The target, a DUF3876 domain-containing protein from Alistipes (possibly one domain of it): MEKRHKGAIAGMCDSLVQIACAIRAEYLREAASDRELLCGEWVRPDGKVFLRVRKEGDRYLLDECWGNAVNSRLQTFSFRLLRDEAGNLYTETQERAVAYDRDRDMLRADGLGDFTRKTDGHDTK

The starting design, a 64-residue minibinder: MTFEELKEIIKKMTRENPGKTTGEFMTMAYDLLKDLPLSDEEFRELMRFAHDFFTAYKEELRRQ

A model of the two together, with the target as the first chain:
């Protein structure tokens, strides 16, 4: 009845909503892919702090972990890891820029320095 | 050295190093605390205090 009188316009609106949802879904997949690739632990040469990128639900977090992961003498600060429209990564609240160097597989955290990916169980080299 | 005395040292370190980044300051705090005879809980509490106090102090300076 009312839906039939508005069928063509409602059909166009439904199609536009579906297109917008698809565009948004693709954007969110690409944004998540960048951060998903960074998940894991990252170490600094002096061994005093390491980073851990992890997924929690639909959020990505960056943990700044001060101390020794082997014992309970470890203090962790956790921030949401965000991505702007240009693809720049940064932590919420702190606004620390985080950059991935693909050629060297290194994570640069502004103010903390450069981190290399921790190789779990790959001590055969 | 008492837990409260260490907090005062951290406050003094903060006031003496306003030009440091939070990461640089937290490295200093770790170096101060890592070899002290602290319980694990005291270590964690002092590191959190250092982070929170430094962050608040830097924000106060920015607003002035």
């Amino acid at each position: 009845m009312e839906k039939r009188h508005k069928g063509a316009i409602a059909g166009m609106c439904d199609s536009l909503v579906q297109i917008a949802c698809a565009i948004r879904a693709e954007y969110l997949r690409e944004a998540a892919s960048d951060r998903e690739l960074l998940c894991g632990e990252w170490v600094r040469p002096d061994g005093k702090v390491f980073l851990r990128v992890r997924k929690e639900g639909d959020r990505y977090l960056l943990d700044e972990c001060w101390g020794n992961a082997v014992n309970s003498r470890l203090q962790t600060f956790s921030f949401r890891l965000l991505r702007d429209e240009a693809g720049n990564l940064y932590t919420e609240t702190q606004e620390r820029a985080v950059a991935y160097d693909r050629d060297r597989d290194m994570l640069r955290a502004d103010g903390l320095g450069d981190f290399t990916r921790k190789t779990d169980g790959h001590d055969t080299k | 050295m008492t837990f409260e005395e260490l907090k005062e040292i951290i406050k003094k370190m903060t006031r003496e190093n306003p030009g440091k980044t939070t990461g640089e300051f937290m490295t200093m705090a770790y170096d101060l605390l890592k070899d002290l005879p602290l319980s694990d809980e005291e270590f964690r509490e002092l590191m959190r205090f250092a982070h929170d106090f430094f962050t608040a102090y830097k924000e106060e300076l920015r607003r002035q």

The site lay across several of the target's strands and their adjoining loops. It offered aromatic surface at W66 and F77, positive charge at R44 and K48 near the acidic D46, a stretch from S72 to Q75, and a loop containing G111. The binder met it mainly with helices 2 and 3 and the loop between them. Both chains had an arginine at position 44.

All structures and binding outcomes here were computed, and none was measured in an experiment. Each step made one or more replacements in the parent, meaning the best design up to that point.

## Step 1: T21N

If tested, T21N should come out far behind the parent. T21, in the loop before helix 2, had rested against target G111 and hydrogen-bonded to its backbone. With asparagine, the binder could not be placed reliably. Asparagine also makes hydrogen bonds, but its different reach may have fitted poorly in this particular parent. T21 stayed.

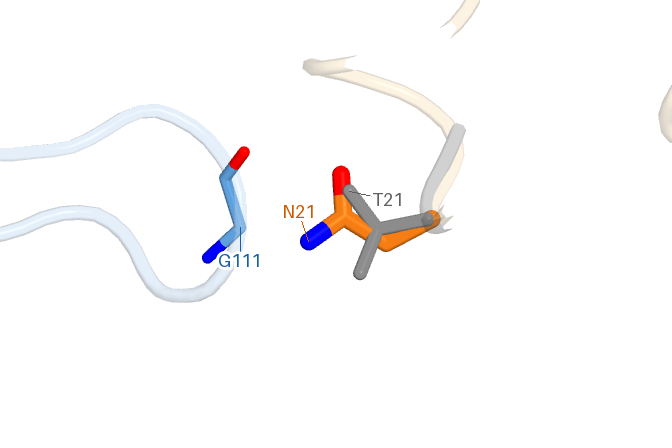
T21N on the parent's pose near target G111, with the old side chain gray, the new one orange and target residues blue. Here and below, any dashes link polar atoms that lie close in one sampled model; the text counts only contacts that most of the models share.

## Step 2: Y30H and L38W

With Y30H and L38W, the binder was expected to bind less strongly. Y30 in helix 2 had lain against target K48 and G67, while the backbone of loop residue L38 hydrogen-bonded to target R73. The variant docked differently, with H30 on target C13 and W38 on target L16. Either the smaller ring or the bulkier loop residue could have disturbed the original fit, and neither was kept.

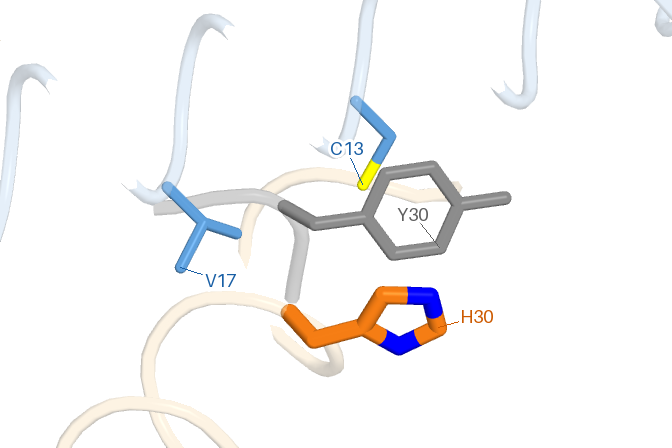
Y30H with target C13 and V17, the parent overlaid on the variant's pose.

## Step 3: T27Y

T27Y was predicted to reduce affinity relative to the parent. T27 in helix 2 had hydrogen-bonded to target R44 and touched target W66. The tyrosine variant had no dependable binding arrangement, perhaps because a large, rigid ring was hard to accommodate between those side chains. It was discarded.

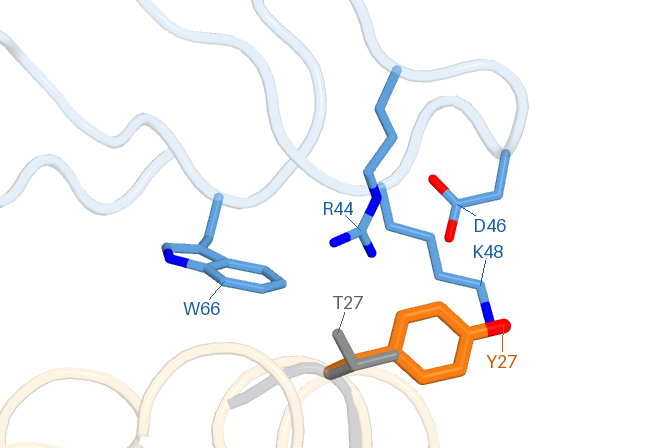
T27Y on the parent's pose, among target R44, D46, K48 and W66.

## Step 4: D40E

According to the model, D40E probably lowered affinity. D40 in helix 3 had hydrogen-bonded to target S72 and lain against target R73, forming a salt bridge. Glutamate kept the charge, yet the binder shifted and E40 found no consistent partner. This suggested that the carboxylate's exact position mattered, down to one extra methylene. D40 remained.

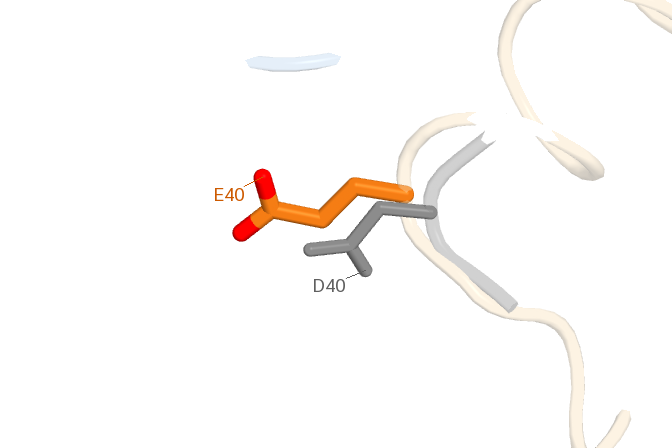
D40E with the parent overlaid on the variant's pose, and no target residue near enough to draw.

## Step 5: D40L

For D40L, predicted binding deteriorated sharply. Leucine branches much as aspartate does, but it could supply neither the hydrogen bond to target S72 nor the salt bridge to target R73. No convincing complex emerged, consistent with a need for those polar contacts, and the parent stood.

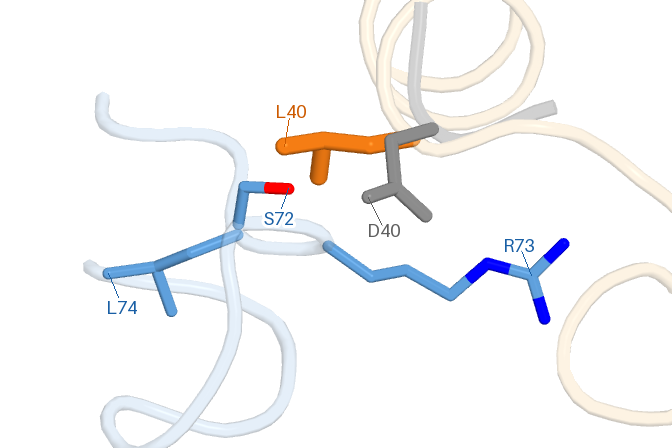
D40L on the parent's pose, beside target S72, R73 and L74.

## Step 6: F43D

In a test, F43D would be expected to trail the parent by a wide margin. F43 in helix 3 had pressed against target R73, and with aspartate the docking became uncertain. An acid might seem a natural partner for arginine, but arginine also offers a long chain and a flat face to pack against. That packing was probably what this position needed, and aspartate was dropped.

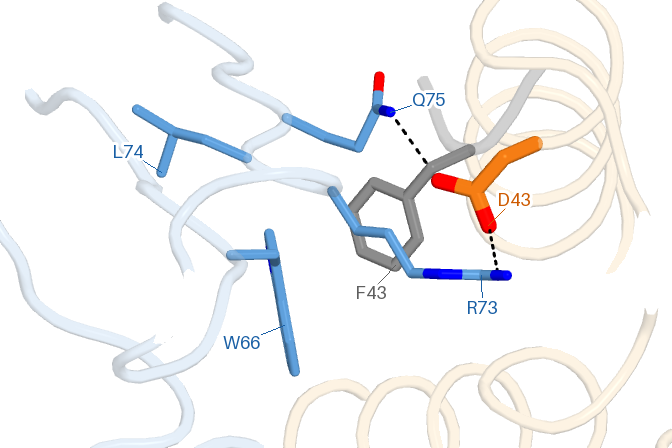
F43D with target W66, R73, L74 and Q75.

## Step 7: M26L

Carrying M26L, the binder was predicted to bind much less strongly. M26 in helix 2 had nestled against target W66 and F77, whereas the variant found no reliable placement. Both side chains are hydrophobic, so shape was the likely difference: flexible, unbranched methionine can follow aromatic surfaces that branched leucine may not. M26 was retained.

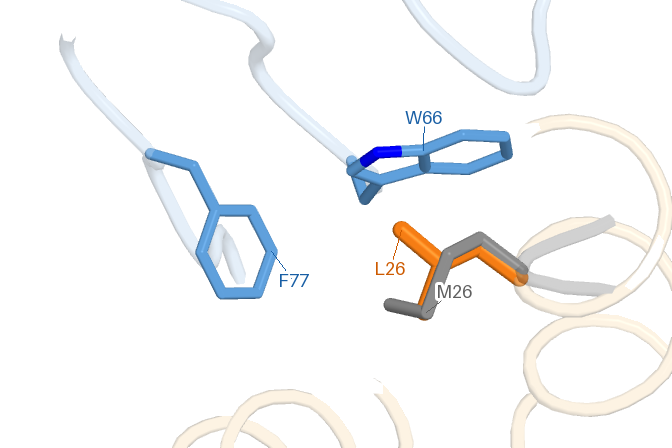
M26L on the parent's pose, next to target W66 and F77.

## Step 8: Y30Q

Compared with the parent, Y30Q was predicted to reduce affinity greatly. The tyrosine had covered target K48 and G67, and without it the binding mode was unclear. Glutamine is polar but has no broad ring, which pointed to aromatic packing as the useful feature. Y30 stayed.

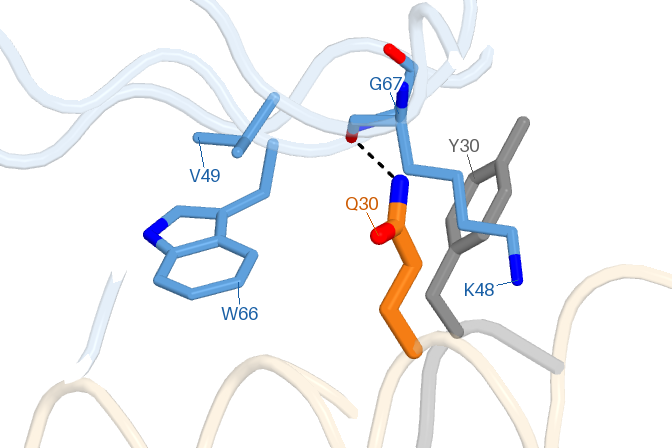
Y30Q with target K48, V49, W66 and G67.

## Step 9: L38F

In the model, L38F probably lowered affinity by a large amount. L38 had bonded to target R73 through its backbone, which phenylalanine shares, so the contacts did not explain why the variant lacked a trustworthy pose. The leucine side chain may have helped shape the binder's loop. It was left in place.

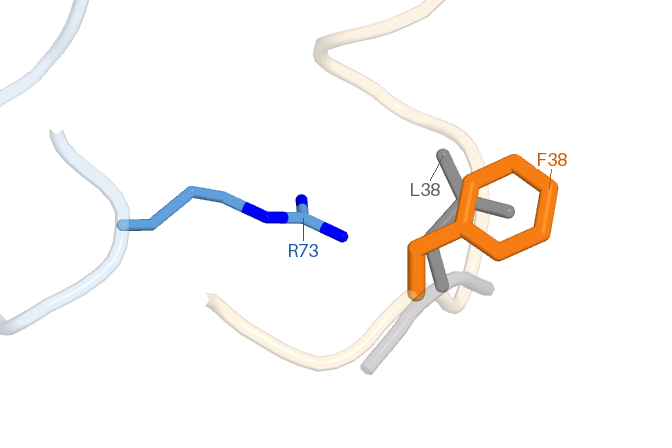
L38F on the parent's pose, near target R73.

## Step 10: D31E

With D31E, computed binding deteriorated severely. D31 in helix 2 had formed a salt bridge with target K48, and the glutamate variant could not be docked with confidence. As at position 40, preserving the charge was apparently insufficient when the side chain grew longer. The parent kept D31.

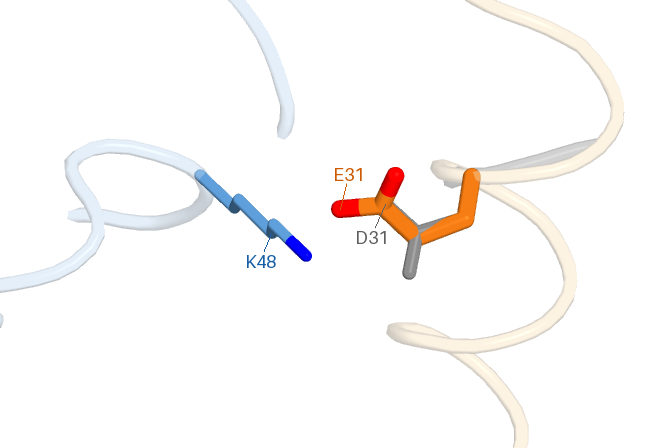
D31E on the parent's pose, beside target K48.

## Step 11: H51F

Put to a test, H51F should finish behind the parent. H51 in helix 3 had leaned on target F77. Phenylalanine might have continued that ring contact, but the binder adopted another pose, with F51 against target I9, C13 and L16. The more hydrophobic ring may have favored this competing patch, and it was not kept.

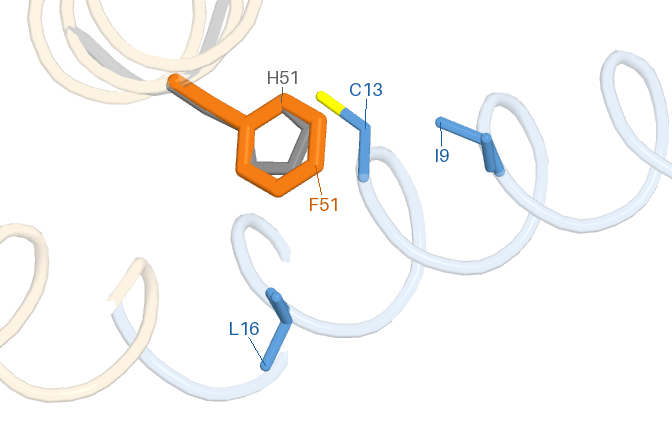
H51F with target I9, C13 and L16, the parent overlaid on the variant's pose.

## Step 12: T27E

Given T27E, the binder was predicted to bind more strongly. Where threonine had hydrogen-bonded to target R44, glutamate formed salt bridges with both target R44 and K48. It also lay along K48 and preserved the contact with target W66. The new charge sat near the target's acidic D46, but attraction to the basic pair seemingly outweighed that repulsion. This variant became the parent.

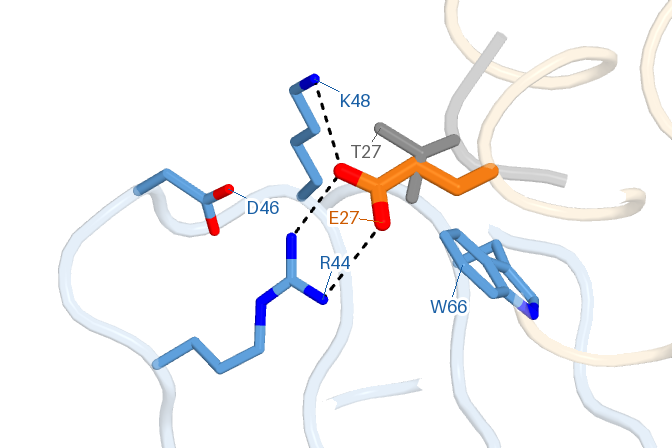
T27E among target R44, D46, K48 and W66.

## Step 13: F43W

F43W was predicted to enhance affinity over the new parent. In that parent F43 touched target R73 and L74, and tryptophan kept both partners, plausibly covering them more fully with its larger ring.

Contacts also shifted elsewhere. Binder R48 gained packing and a hydrogen bond with target Q75, binder R44 traded its packing on Q75 for a hydrogen bond from its own backbone, and binder Y30 lost contact with target G67. Some of the benefit may have come from this resettling. W43 was carried forward.

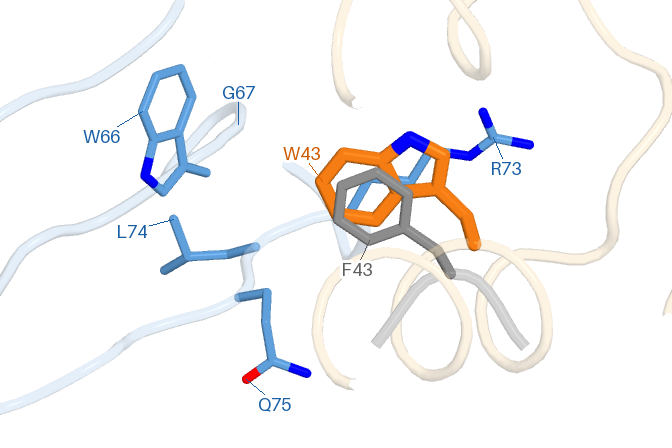
F43W with target W66, G67, R73, L74 and Q75.

## Step 14: R44K

Per the model, R44K in the binder probably left affinity about the same. This helix 3 arginine had hydrogen-bonded to the backbone of target S72 and rested on target L74. Lysine lost both contacts and kept only the bond from its own backbone to target Q75. The arginine's side-chain contacts therefore seemed to add little, although with no clear gain the parent was retained.

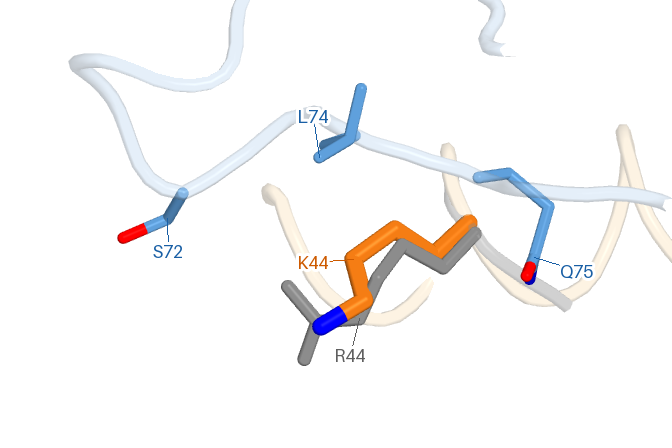
Binder R44K with target S72, L74 and Q75.

## Step 15: T21N and E27D

With T21N and E27D together, predicted binding improved over the parent. D27 kept the salt bridges to target R44 and K48 and the contact with target W66. It remained near target D46 but no longer packed along K48. T21 had by now only grazed target G111, and N21 brushed target R96, D110 and G111. Nearby, binder E24 gained a backbone-to-backbone hydrogen bond with G111.

The shorter acid may have let helix 2 settle differently, or asparagine may have adjusted the loop, but neither could be credited alone. T21N had fared very poorly in step 1, so its effect appeared to depend on the surrounding sequence. Both replacements entered the parent.

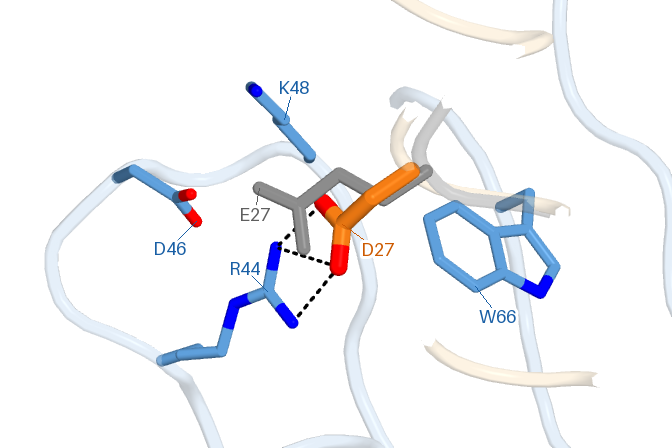
E27D among target R44, D46, K48 and W66.

## Step 16: T22S

If tested, T22S should come out about level with the parent. T22, at the start of helix 2, hydrogen-bonded to target Q94 and R96, and serine did likewise. The shared hydroxyl appeared to do the work, with little help from threonine's methyl group. T22 stayed.

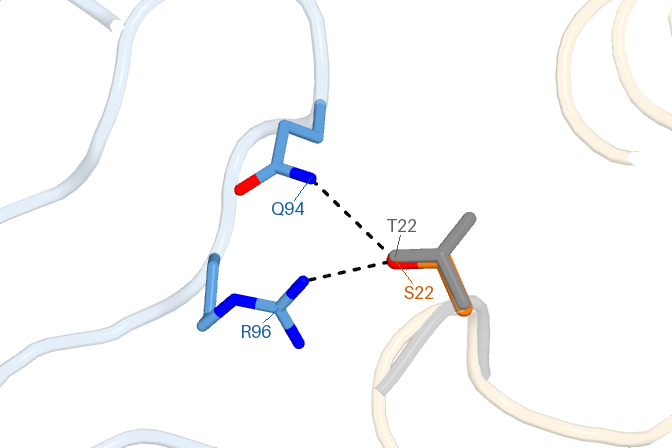
T22S with target Q94 and R96.

## Step 17: N21H

After N21H, the binder was expected to bind less strongly. Asparagine had only skimmed target R96, D110 and G111, whereas histidine packed against D110 and G111. The contacts did not explain the decline, though fitting a ring there may have strained the loop. N21 was kept.

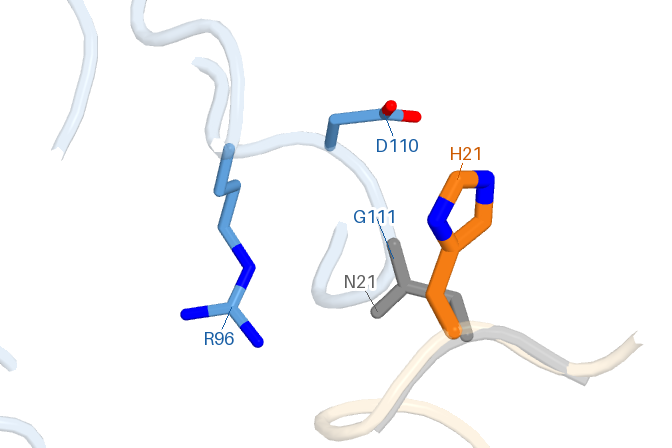
N21H with target R96, D110 and G111.

## Step 18: D40L and R62L

For D40L with R62L, modelled binding deteriorated greatly. D40 had sat against target S72 and R73, salt-bridging to the latter. In the variant the binder moved, and L40 met target H5. Position 62, late in helix 3, had no lasting target contact before or after. Step 5 made D40L the likelier cause, although R62L was never tried alone. Neither was adopted.

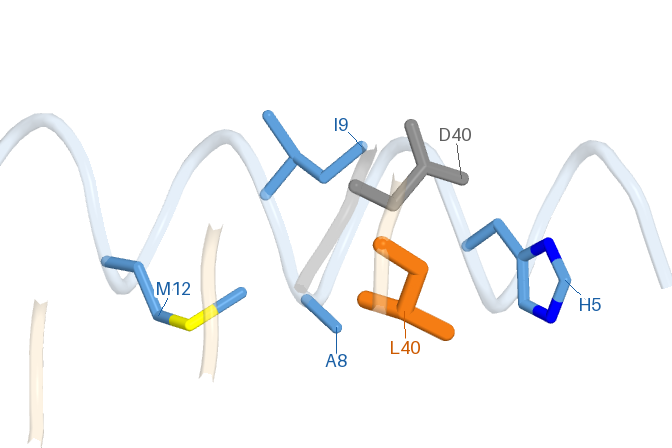
D40L with target H5, A8, I9 and M12, the parent overlaid on the variant's pose.

## The final design

The best design came from step 15. It differed from the start by T21N, T27D and F43W, had a confidently modelled interface, and was predicted to bind far better.

Its sequence: MTFEELKEIIKKMTRENPGKNTGEFMDMAYDLLKDLPLSDEEWRELMRFAHDFFTAYKEELRRQ

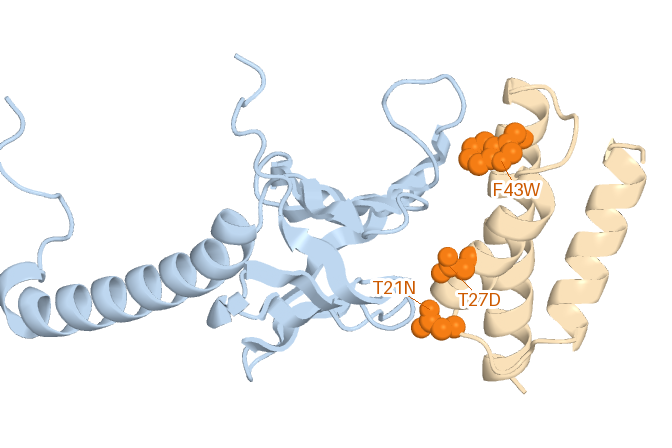
The final complex, with the target pale blue, the binder pale orange and side chains that differ from the start as orange spheres.

## What the target wants from a binder

The predictions favored carefully placed acids facing the target's basic residues. At binder position 27, either aspartate or glutamate bridged target R44 and K48. Positions 31 and 40, facing target K48 and R73 respectively, favored aspartate specifically.

Around these charges, the predictions favored packing with the appropriate shape: flexible methionine at 26 against target W66 and F77, tyrosine at 30 against target K48 and W66, and a large aromatic at 43, preferably tryptophan, against target R73 and L74. Leucine at 38 and histidine at 51 were each preferred to phenylalanine. Binder E24, M47 and R48 also made contacts, but were never varied.

There was more freedom at 22, where threonine or serine supplied a hydroxyl to target Q94 and R96, and at binder position 44, where lysine served about as well as arginine. Asparagine at 21 was favored over histidine, but was successful only in the design that also carried D27 and W43.

The predictions argued against lengthening the acids at 31 and 40, removing the charge at 40, putting leucine at 26 or tyrosine at 27, and giving up the rings at 30 and 43. Even conservative replacements were costly in the model, which suggested that reach and shape mattered here alongside charge and hydrophobicity.